Minibinder mutants against a ToxN/AbiQ family toxin

The target is a ToxN/AbiQ family toxin from a type III toxin-antitoxin system of Alkaliphilus oremlandii.

Target sequence: MRLVIQSELGFFLTHFFMGRETMDKLKFYEINTNYIQYLKKYDHRVPNIDYKEHNKFLCGVVLDVNGNKYYAPVSSLCKEQQTNFIIKNNKGKSIASLRLSFMLPVPDRVLTIKNFKDEDYKYRRLLMEELKYLVFCQENGQ

Starting binder, 77 residues: SMEKIFNFVEGILESLRDRSKDRDLRAFYERILDEYYELRRRYERGEVSDKEAKRELIRLLIRALEEQARYGLPYNQ

Structure prediction before any mutation:
């Protein structure tokens, strides 16, 4: 939680989205293709969530609403919006965003933890930087 | 600021409405947004405290997200 400059919005987001006591460490996940096709029946934006021409992946759990676990897409677009959580590298450069306005409830059975080992070196490093930043923010109430 | 909190919630709710292909779900979100706008008006008139407004915004978000989750339930059951 950032006390002075962003206290009200930061506090609201921390308590609503990341929870305090029961939320697991954030991870990146891939979604079963059949579930994606099912969701396209109900949601205009599911097919539009791509990341640098790689397979779609989500970050979660960002929110648990009465047992429904929510996951948000990670995008390489760093558009400044109230609903985007900007992901930065260790030099403070914006490198991705967590798109909270496109978060989805996803059943556990259709998710697989994303394996970074199968990606080329540059992409693997980028994913590791993004996840490190998100976990840091989660652990520090940001 | 309360302005940023309202804008954030508005962004989430409008996204849920705009994303919805299902007519009944879209109508549900339109009703949630009507409640949201009335809450914002009352807050701006000083009729609702910061604490009450935050509580009501959370309640609206939870209702909206629970309804979205119903469309994923076939895979969770």
């Amino acid at each position: 939680m950032r006390l002075v400059i962003q206290s009200e919005l930061g506090f609201f987001l921390t308590h609503f989205f990341m929870g305090r006591e029961t939320m697991d460490k954030l991870k990146f996940y891939e979604i079963n293709t059949n579930y994606i096709q099912y969701l396209k029946k109900y949601d205009h934006r599911v097919p539009n969530i791509d990341y640098k021409e790689h397979n779609k992946f989500l970050c979660g759990v960002v929110l648990d609403v009465n047992g429904n676990k929510y996951y948000a897409p990670v995008s390489s677009l760093c558009k400044e919006q109230q609903t985007n959580f900007i992901i930065k590298n260790n030099k403070g450069k914006s490198i991705a965003s967590l798109r909270l306005s496109f978060m989805l409830p996803v059943p556990d059975r259709v998710l697989t933890i994303k394996n970074f080992k199968d990606e080329d070196y540059k992409y693997r490093r980028l994913l590791m930087e993004e996840l490190k930043y998100l976990v840091f923010c989660q652990e520090n109430g940001q | 600021s309360m302005e940023k909190i309202f804008n954030f919630v508005e962004g989430i709710l409008e996204s849920l409405r705009d994303r919805s292909k299902d007519r009944d779900l879209r109508a549900f979100y339109e009703r949630i947004l009507d409640e949201y706008y009335e809450l914002r008006r009352r807050y701006e008139r000083g009729e609702v405290s910061d604490k009450e407004a935050k509580r009501e915004l959370i309640r609206l978000l939870i209702r909206a997200l629970e309804e979205q989750a119903r469309y994923g339930l076939p895979y969770n059951q």

The site includes the target's helical Phe12, Phe16, Tyr35 and Tyr38, strand residues Val65 and Tyr70, and loops at Asp43–Arg45, Gln82–Thr83 and Leu100–Pro107. All structures and binding outcomes here are computed, not measured. Each mutant is compared with the reference, the best design up to that point.

Mutant 1. Grafting R19M and I58K onto the starting reference leaves its predicted grip about unchanged. In binder helix 1, Arg19 forms a salt bridge with target Asp43 and hydrogen bonds to the backbone of His44, Ser101 and Met103; methionine only rests against Arg45. In helix 3, Lys58 keeps target Phe16 but loses Phe12. The contacts do not explain why these losses cost so little. The reference stays.

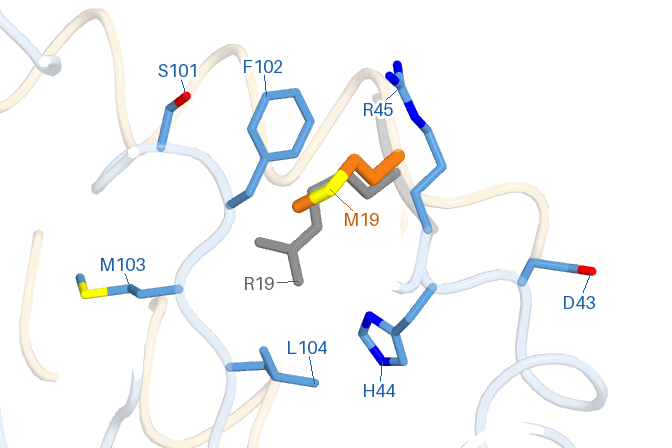
R19M near target Asp43, Arg45 and Ser101, with the old side chain gray, the new one orange and target residues blue. Dashes in these pictures mark polar contacts in a single prediction; only those that persist from model to model count as bonds in the text.

Mutant 2. Scoring places L65E with E66P far below the reference in predicted binding. In helix 3, Leu65 lies against target Val65, Tyr70 and Met103, while Glu66 hydrogen bonds to Asn66. The mutant cannot be placed reliably on the target. A charge in a nonpolar patch or a helix-breaking proline could each be responsible, and both are dropped.

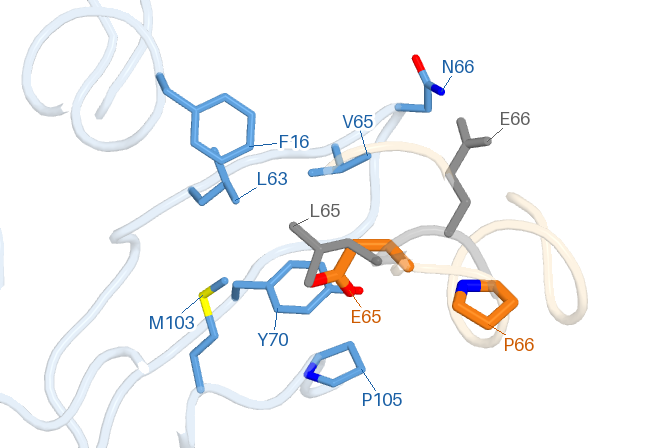
L65E and E66P laid onto the earlier pose, near target Val65, Asn66, Tyr70 and Met103.

Mutant 3. With S1T and Q68E, predicted affinity is far lower than the reference's. N-terminal Thr1 adds a backbone hydrogen bond to target Glu8. In helix 3, Glu68 trades glutamine's contact with target Pro105 for a salt bridge to Arg45, and binder Arg19 loses Asp43. The new charge may disturb this polar cluster, although mutant 1 tolerates losing the Asp43 bridge. Neither change is kept.

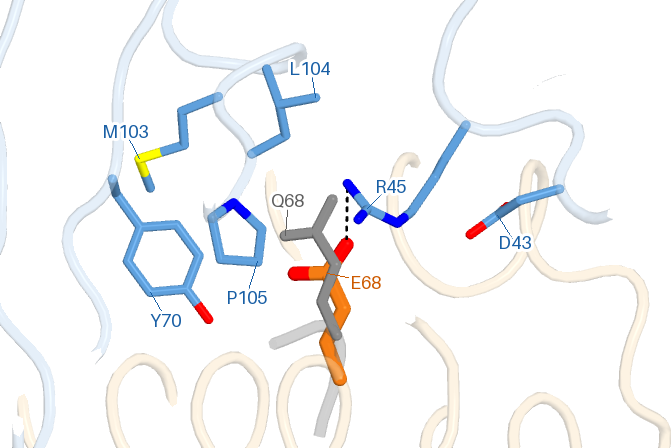
Q68E beside target Asp43, Arg45 and Pro105.

Mutant 4. Adding I5V and K54E improves the modelled grip. In helix 1, the smaller Val5 keeps target Phe12 but releases Glu8 and Leu9. In helix 3, Lys54 only grazes the target, whereas Glu54 lies against Phe12 and Phe16. Closer seating on these rings may help, but the two effects cannot be separated. This mutant becomes the reference.

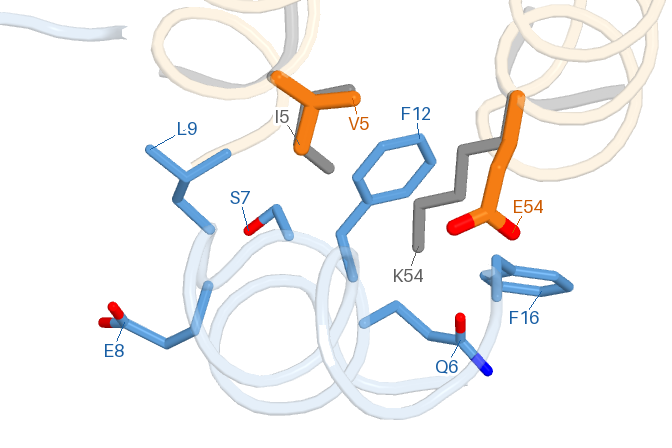
I5V and K54E near target Glu8, Leu9, Phe12 and Phe16.

Mutant 5. F8Y with E54Q ranks far below the reference in computed binding. In helix 1, Phe8 sits among target Leu9, Phe12, Leu13, Phe17, Thr83 and Leu100. Tyrosine loses Leu9, Leu13 and Phe17, and binder Ile12 leaves Thr83, Leu100 and Ser101. Gln54 moves to target Phe11. A hydroxyl plausibly fits this greasy pocket poorly, though E54Q may share the cost. Both are discarded.

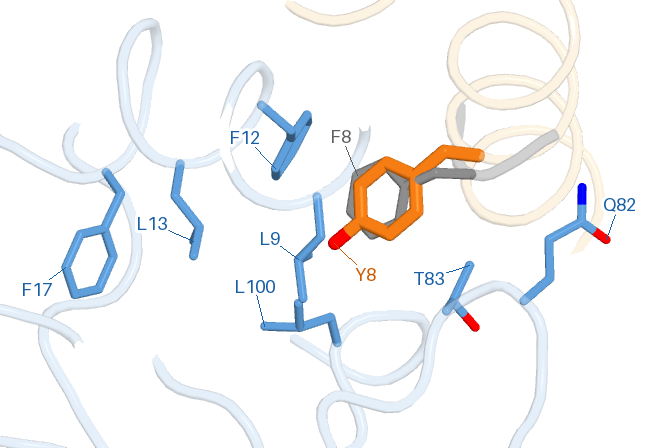
F8Y among target Leu9, Phe12, Leu13, Phe17, Thr83 and Leu100.

Mutant 6. The E10R, G72Y mutant has a higher predicted affinity than the reference. Position 10, in helix 1, makes no lasting contact in either form. In helix 3, Gly72 hardly reaches the target, but tyrosine lies against target Leu39, Leu104 and Pro105 and hydrogen bonds to Asp43 and, through its backbone, Tyr35. Binder Leu73 also gains Asn68, Pro105 and Val106. Filling this space is the likely benefit, though G72Y is not tested alone. Both changes enter the reference.

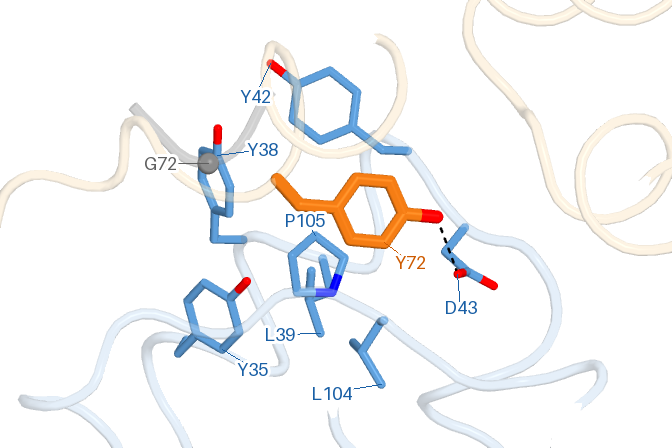
G72Y among target Tyr35, Leu39, Asp43, Leu104 and Pro105.

Mutant 7. Introducing E54Q and L73K loosens the predicted grip. Gln54 meets target Phe12, where Glu54 now only brushes Glu8. At the end of helix 3, Leu73 covers target Asn68 and Pro105–Pro107, while lysine scarcely reaches Asn68. Losing nonpolar cover over the prolines is a plausible cause, with E54Q again a possible contributor. The reference stands.

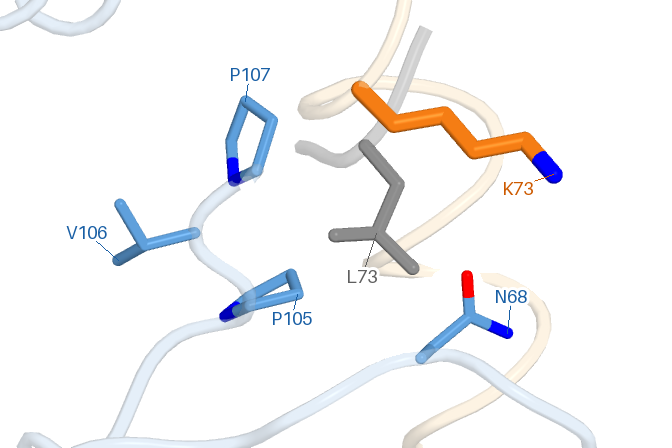
L73K beside target Asn68, Pro105, Val106 and Pro107.

Mutant 8. The calculation puts L73Y with P74L below the reference. Tyr73 retains leucine's contacts and adds hydrogen bonds to the backbone of target Lys69 and Val106. In the binder's tail, Leu74 loses proline's backbone hydrogen bond to target Tyr38, although Tyr75 gains one. The contacts offer no clear cause; the tail may miss proline's rigidity. Neither change is retained.

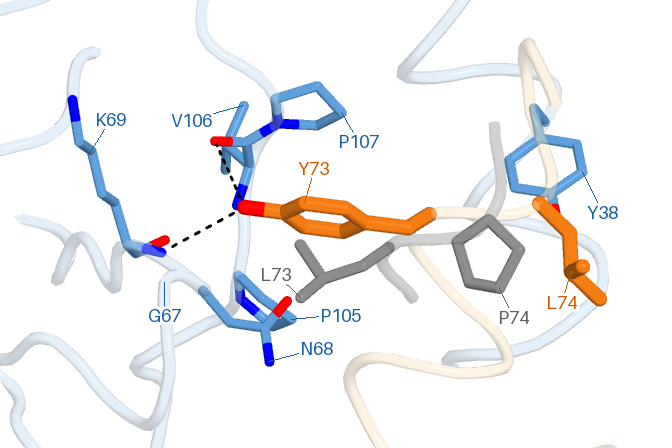
L73Y and P74L near target Tyr38, Lys69 and Pro105–Pro107.

Mutant 9. With E54K and I58K, expected affinity is about the same as the reference's. Lys54 gains a salt bridge to target Glu8 and touches Phe12, while Lys58 shifts from Phe12 to Phe16. Restoring lysine at 54 brings no evident penalty here, which argues against a strict need for glutamate. The reference is unchanged.

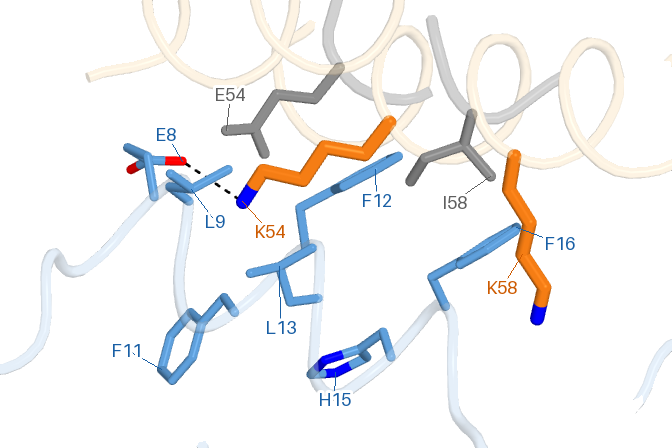
I58K and E54K near target Glu8, Phe12 and Phe16.

Mutant 10. Grafting on I58F and Y75R leaves the modelled grip much as it is. Phe58 exchanges target Phe12 for Phe16. In the tail, Tyr75 contacts target Asn34, Tyr35, Tyr38, Arg109 and Val110, whereas arginine finds no stable partner. Either the tail contributes little or new helix 3 contacts with Phe17 and Val65 compensate. Neither change advances.

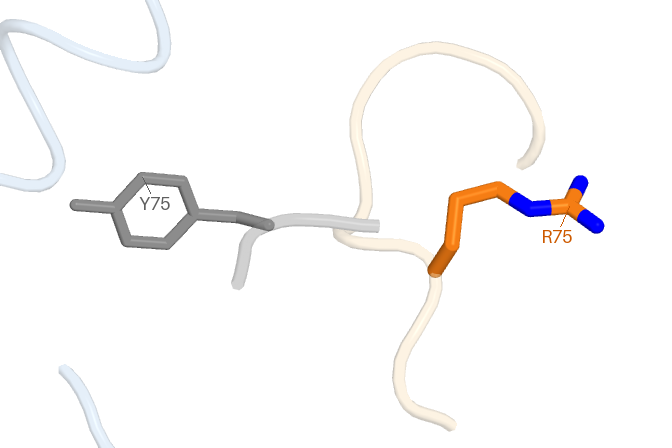
Y75R with the old binder laid onto the new pose and no target residue close enough to draw.

Mutant 11. Scoring sets L73M with N76E about level with the reference in predicted binding. Met73 loses target Asn68 but still covers Pro105–Pro107, consistent with a preference for a nonpolar chain here. Tail position 76 only skims target Arg109 in either form, so the added charge forms no salt bridge. The reference holds.

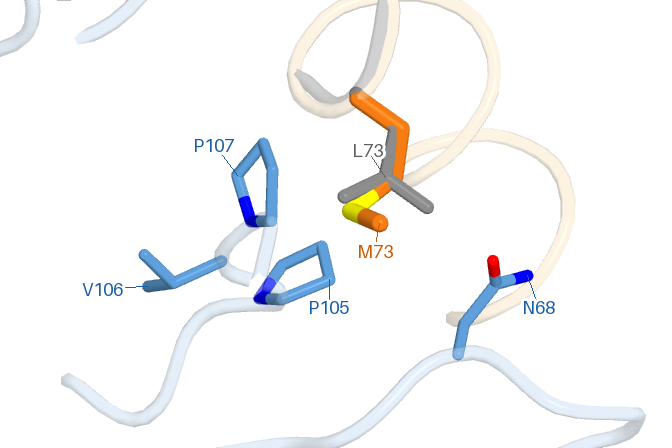
L73M beside target Asn68 and Pro105–Pro107.

Mutant 12. The S20A, E66Q mutant's computed affinity roughly matches the reference's. Loop position 20 remains at the fringe of target Tyr42 and His44. Gln66 replaces the hydrogen bond to target Asn66 with packing on Val65. That bond seems dispensable, so its loss probably does not explain mutant 2. Both changes are set aside.

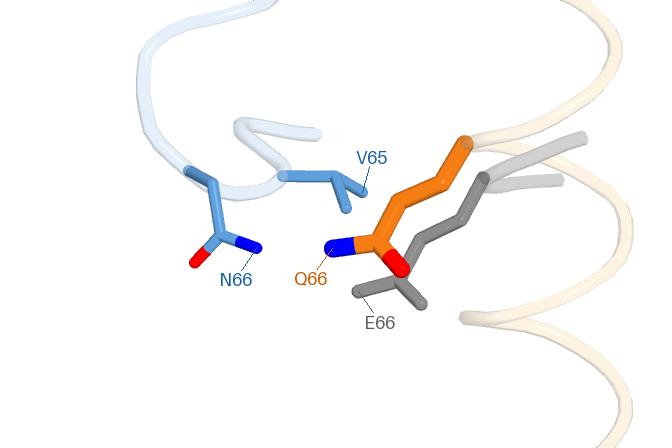
E66Q beside target Val65 and Asn66.

Mutant 13. Adding K21S and Y75D makes little difference to the predicted grip. In the loop after helix 1, Lys21 runs along target Lys40–His44. Serine covers less, but keeps the backbone hydrogen bond to Tyr42 and bonds to the His44 backbone. Asp75 gives up nearly all of tyrosine's contacts, again suggesting that this ring is optional. The reference stays.

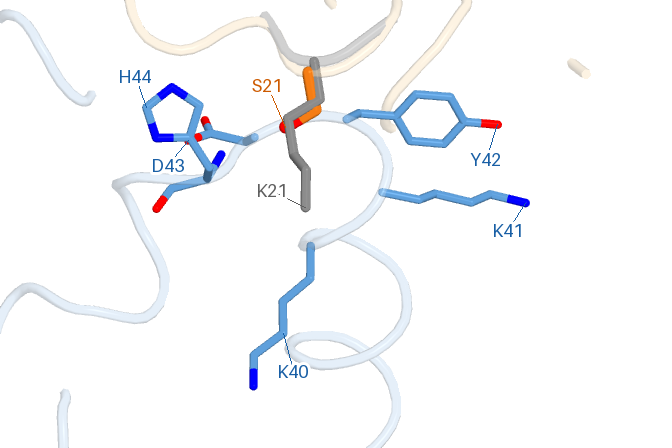
K21S along target Lys40–His44.

Mutant 14. D18N with Q77N ranks alongside the reference in modelled binding. Position 18, in helix 1, only brushes target His44, charged or not. At the C terminus, Asn77 loses the backbone hydrogen bond to target Arg109. Both positions appear peripheral, and neither change is adopted.

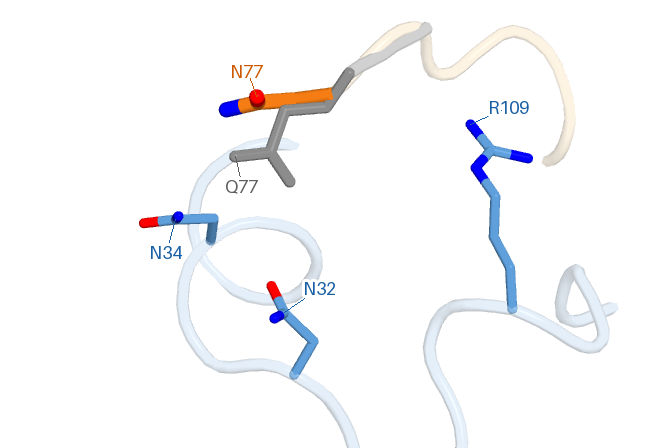
Q77N near target Asn32, Asn34 and Arg109.

Mutant 15. With I12V and R17V, predicted affinity is essentially the same. In helix 1, the shorter Val12 largely withdraws from target Thr83, Leu100 and Ser101. Position 17 has no persistent contact either way, and binder Asp18 gains a salt bridge to target Arg45. That gain may offset the lost packing, or Ile12 may matter little. The reference remains.

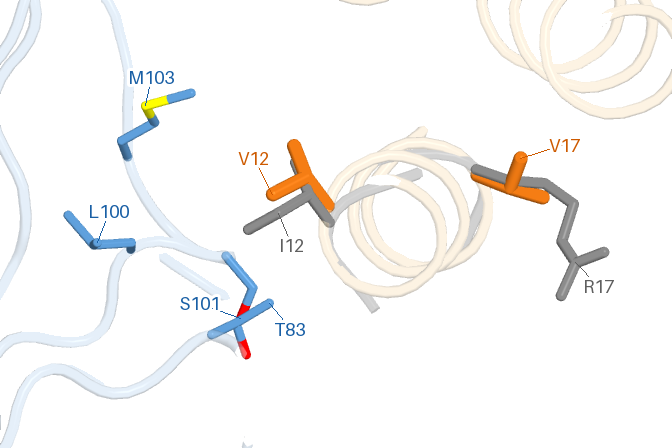
I12V and R17V, with target Thr83, Leu100, Ser101 and Met103.

Mutant 16. Introducing F8V and Q68S greatly loosens the predicted grip. Val8 touches target Leu9 and Gln82 in place of Val4, Thr83 and Leu100, and binder Ile12 loses those last two partners and Ser101. Ser68 falls short of glutamine's packing on target Pro105. Both smaller side chains probably leave gaps, but their shares of the loss are unknown. Both are dropped.

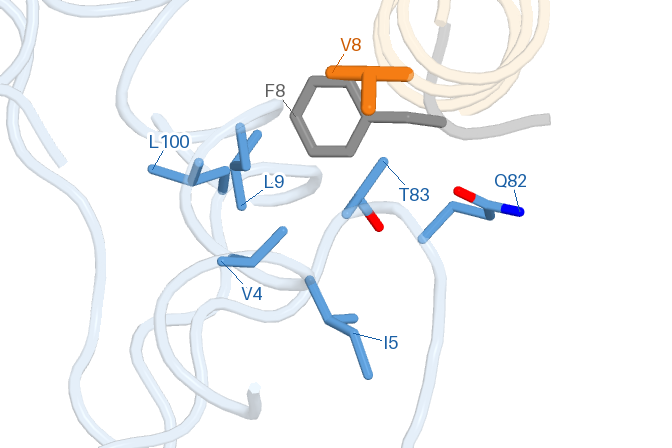
F8V among target Val4, Leu9, Gln82, Thr83 and Leu100.

The best design is mutant 6, carrying I5V, E10R, K54E and G72Y. Its predicted binding is far better than the start's, and its interface is modelled with confidence.

Final sequence: SMEKVFNFVRGILESLRDRSKDRDLRAFYERILDEYYELRRRYERGEVSDKEAERELIRLLIRALEEQARYYLPYNQ

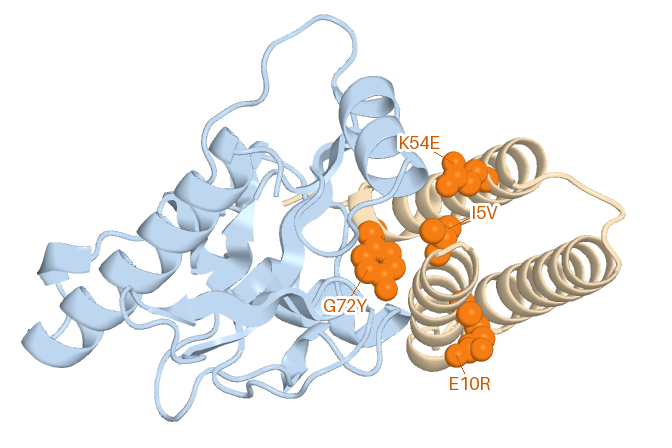
The final complex, with the target pale blue, the binder pale orange and side chains that differ from the start as orange spheres.

The predictions favor a binder anchored by helices 1 and 3, although paired changes make each assignment an inference. Helix 1 does best with phenylalanine at 8, against target Thr83 and Leu100. Helix 3 favors leucine at 65 on the Val65, Tyr70 and Met103 patch, and glutamine at 68 against Pro105. Tyrosine at 72 offers a ring for target Leu39 and Leu104 and a hydrogen bond for Asp43, while leucine or methionine at 73 covers Pro105–Pro107, followed by proline at 74.

Binder positions 19, 21, 58 and 75 tolerate the replacements tried despite their visible contacts, and extra salt bridges or hydrogen bonds do not guarantee a predicted gain. The changes to avoid are those found in the mutants predicted to bind less well: tyrosine or valine at 8, glutamate or serine at 68, glutamate at 65 with proline at 66, lysine at 73, tyrosine at 73 with leucine at 74, and possibly glutamine at 54.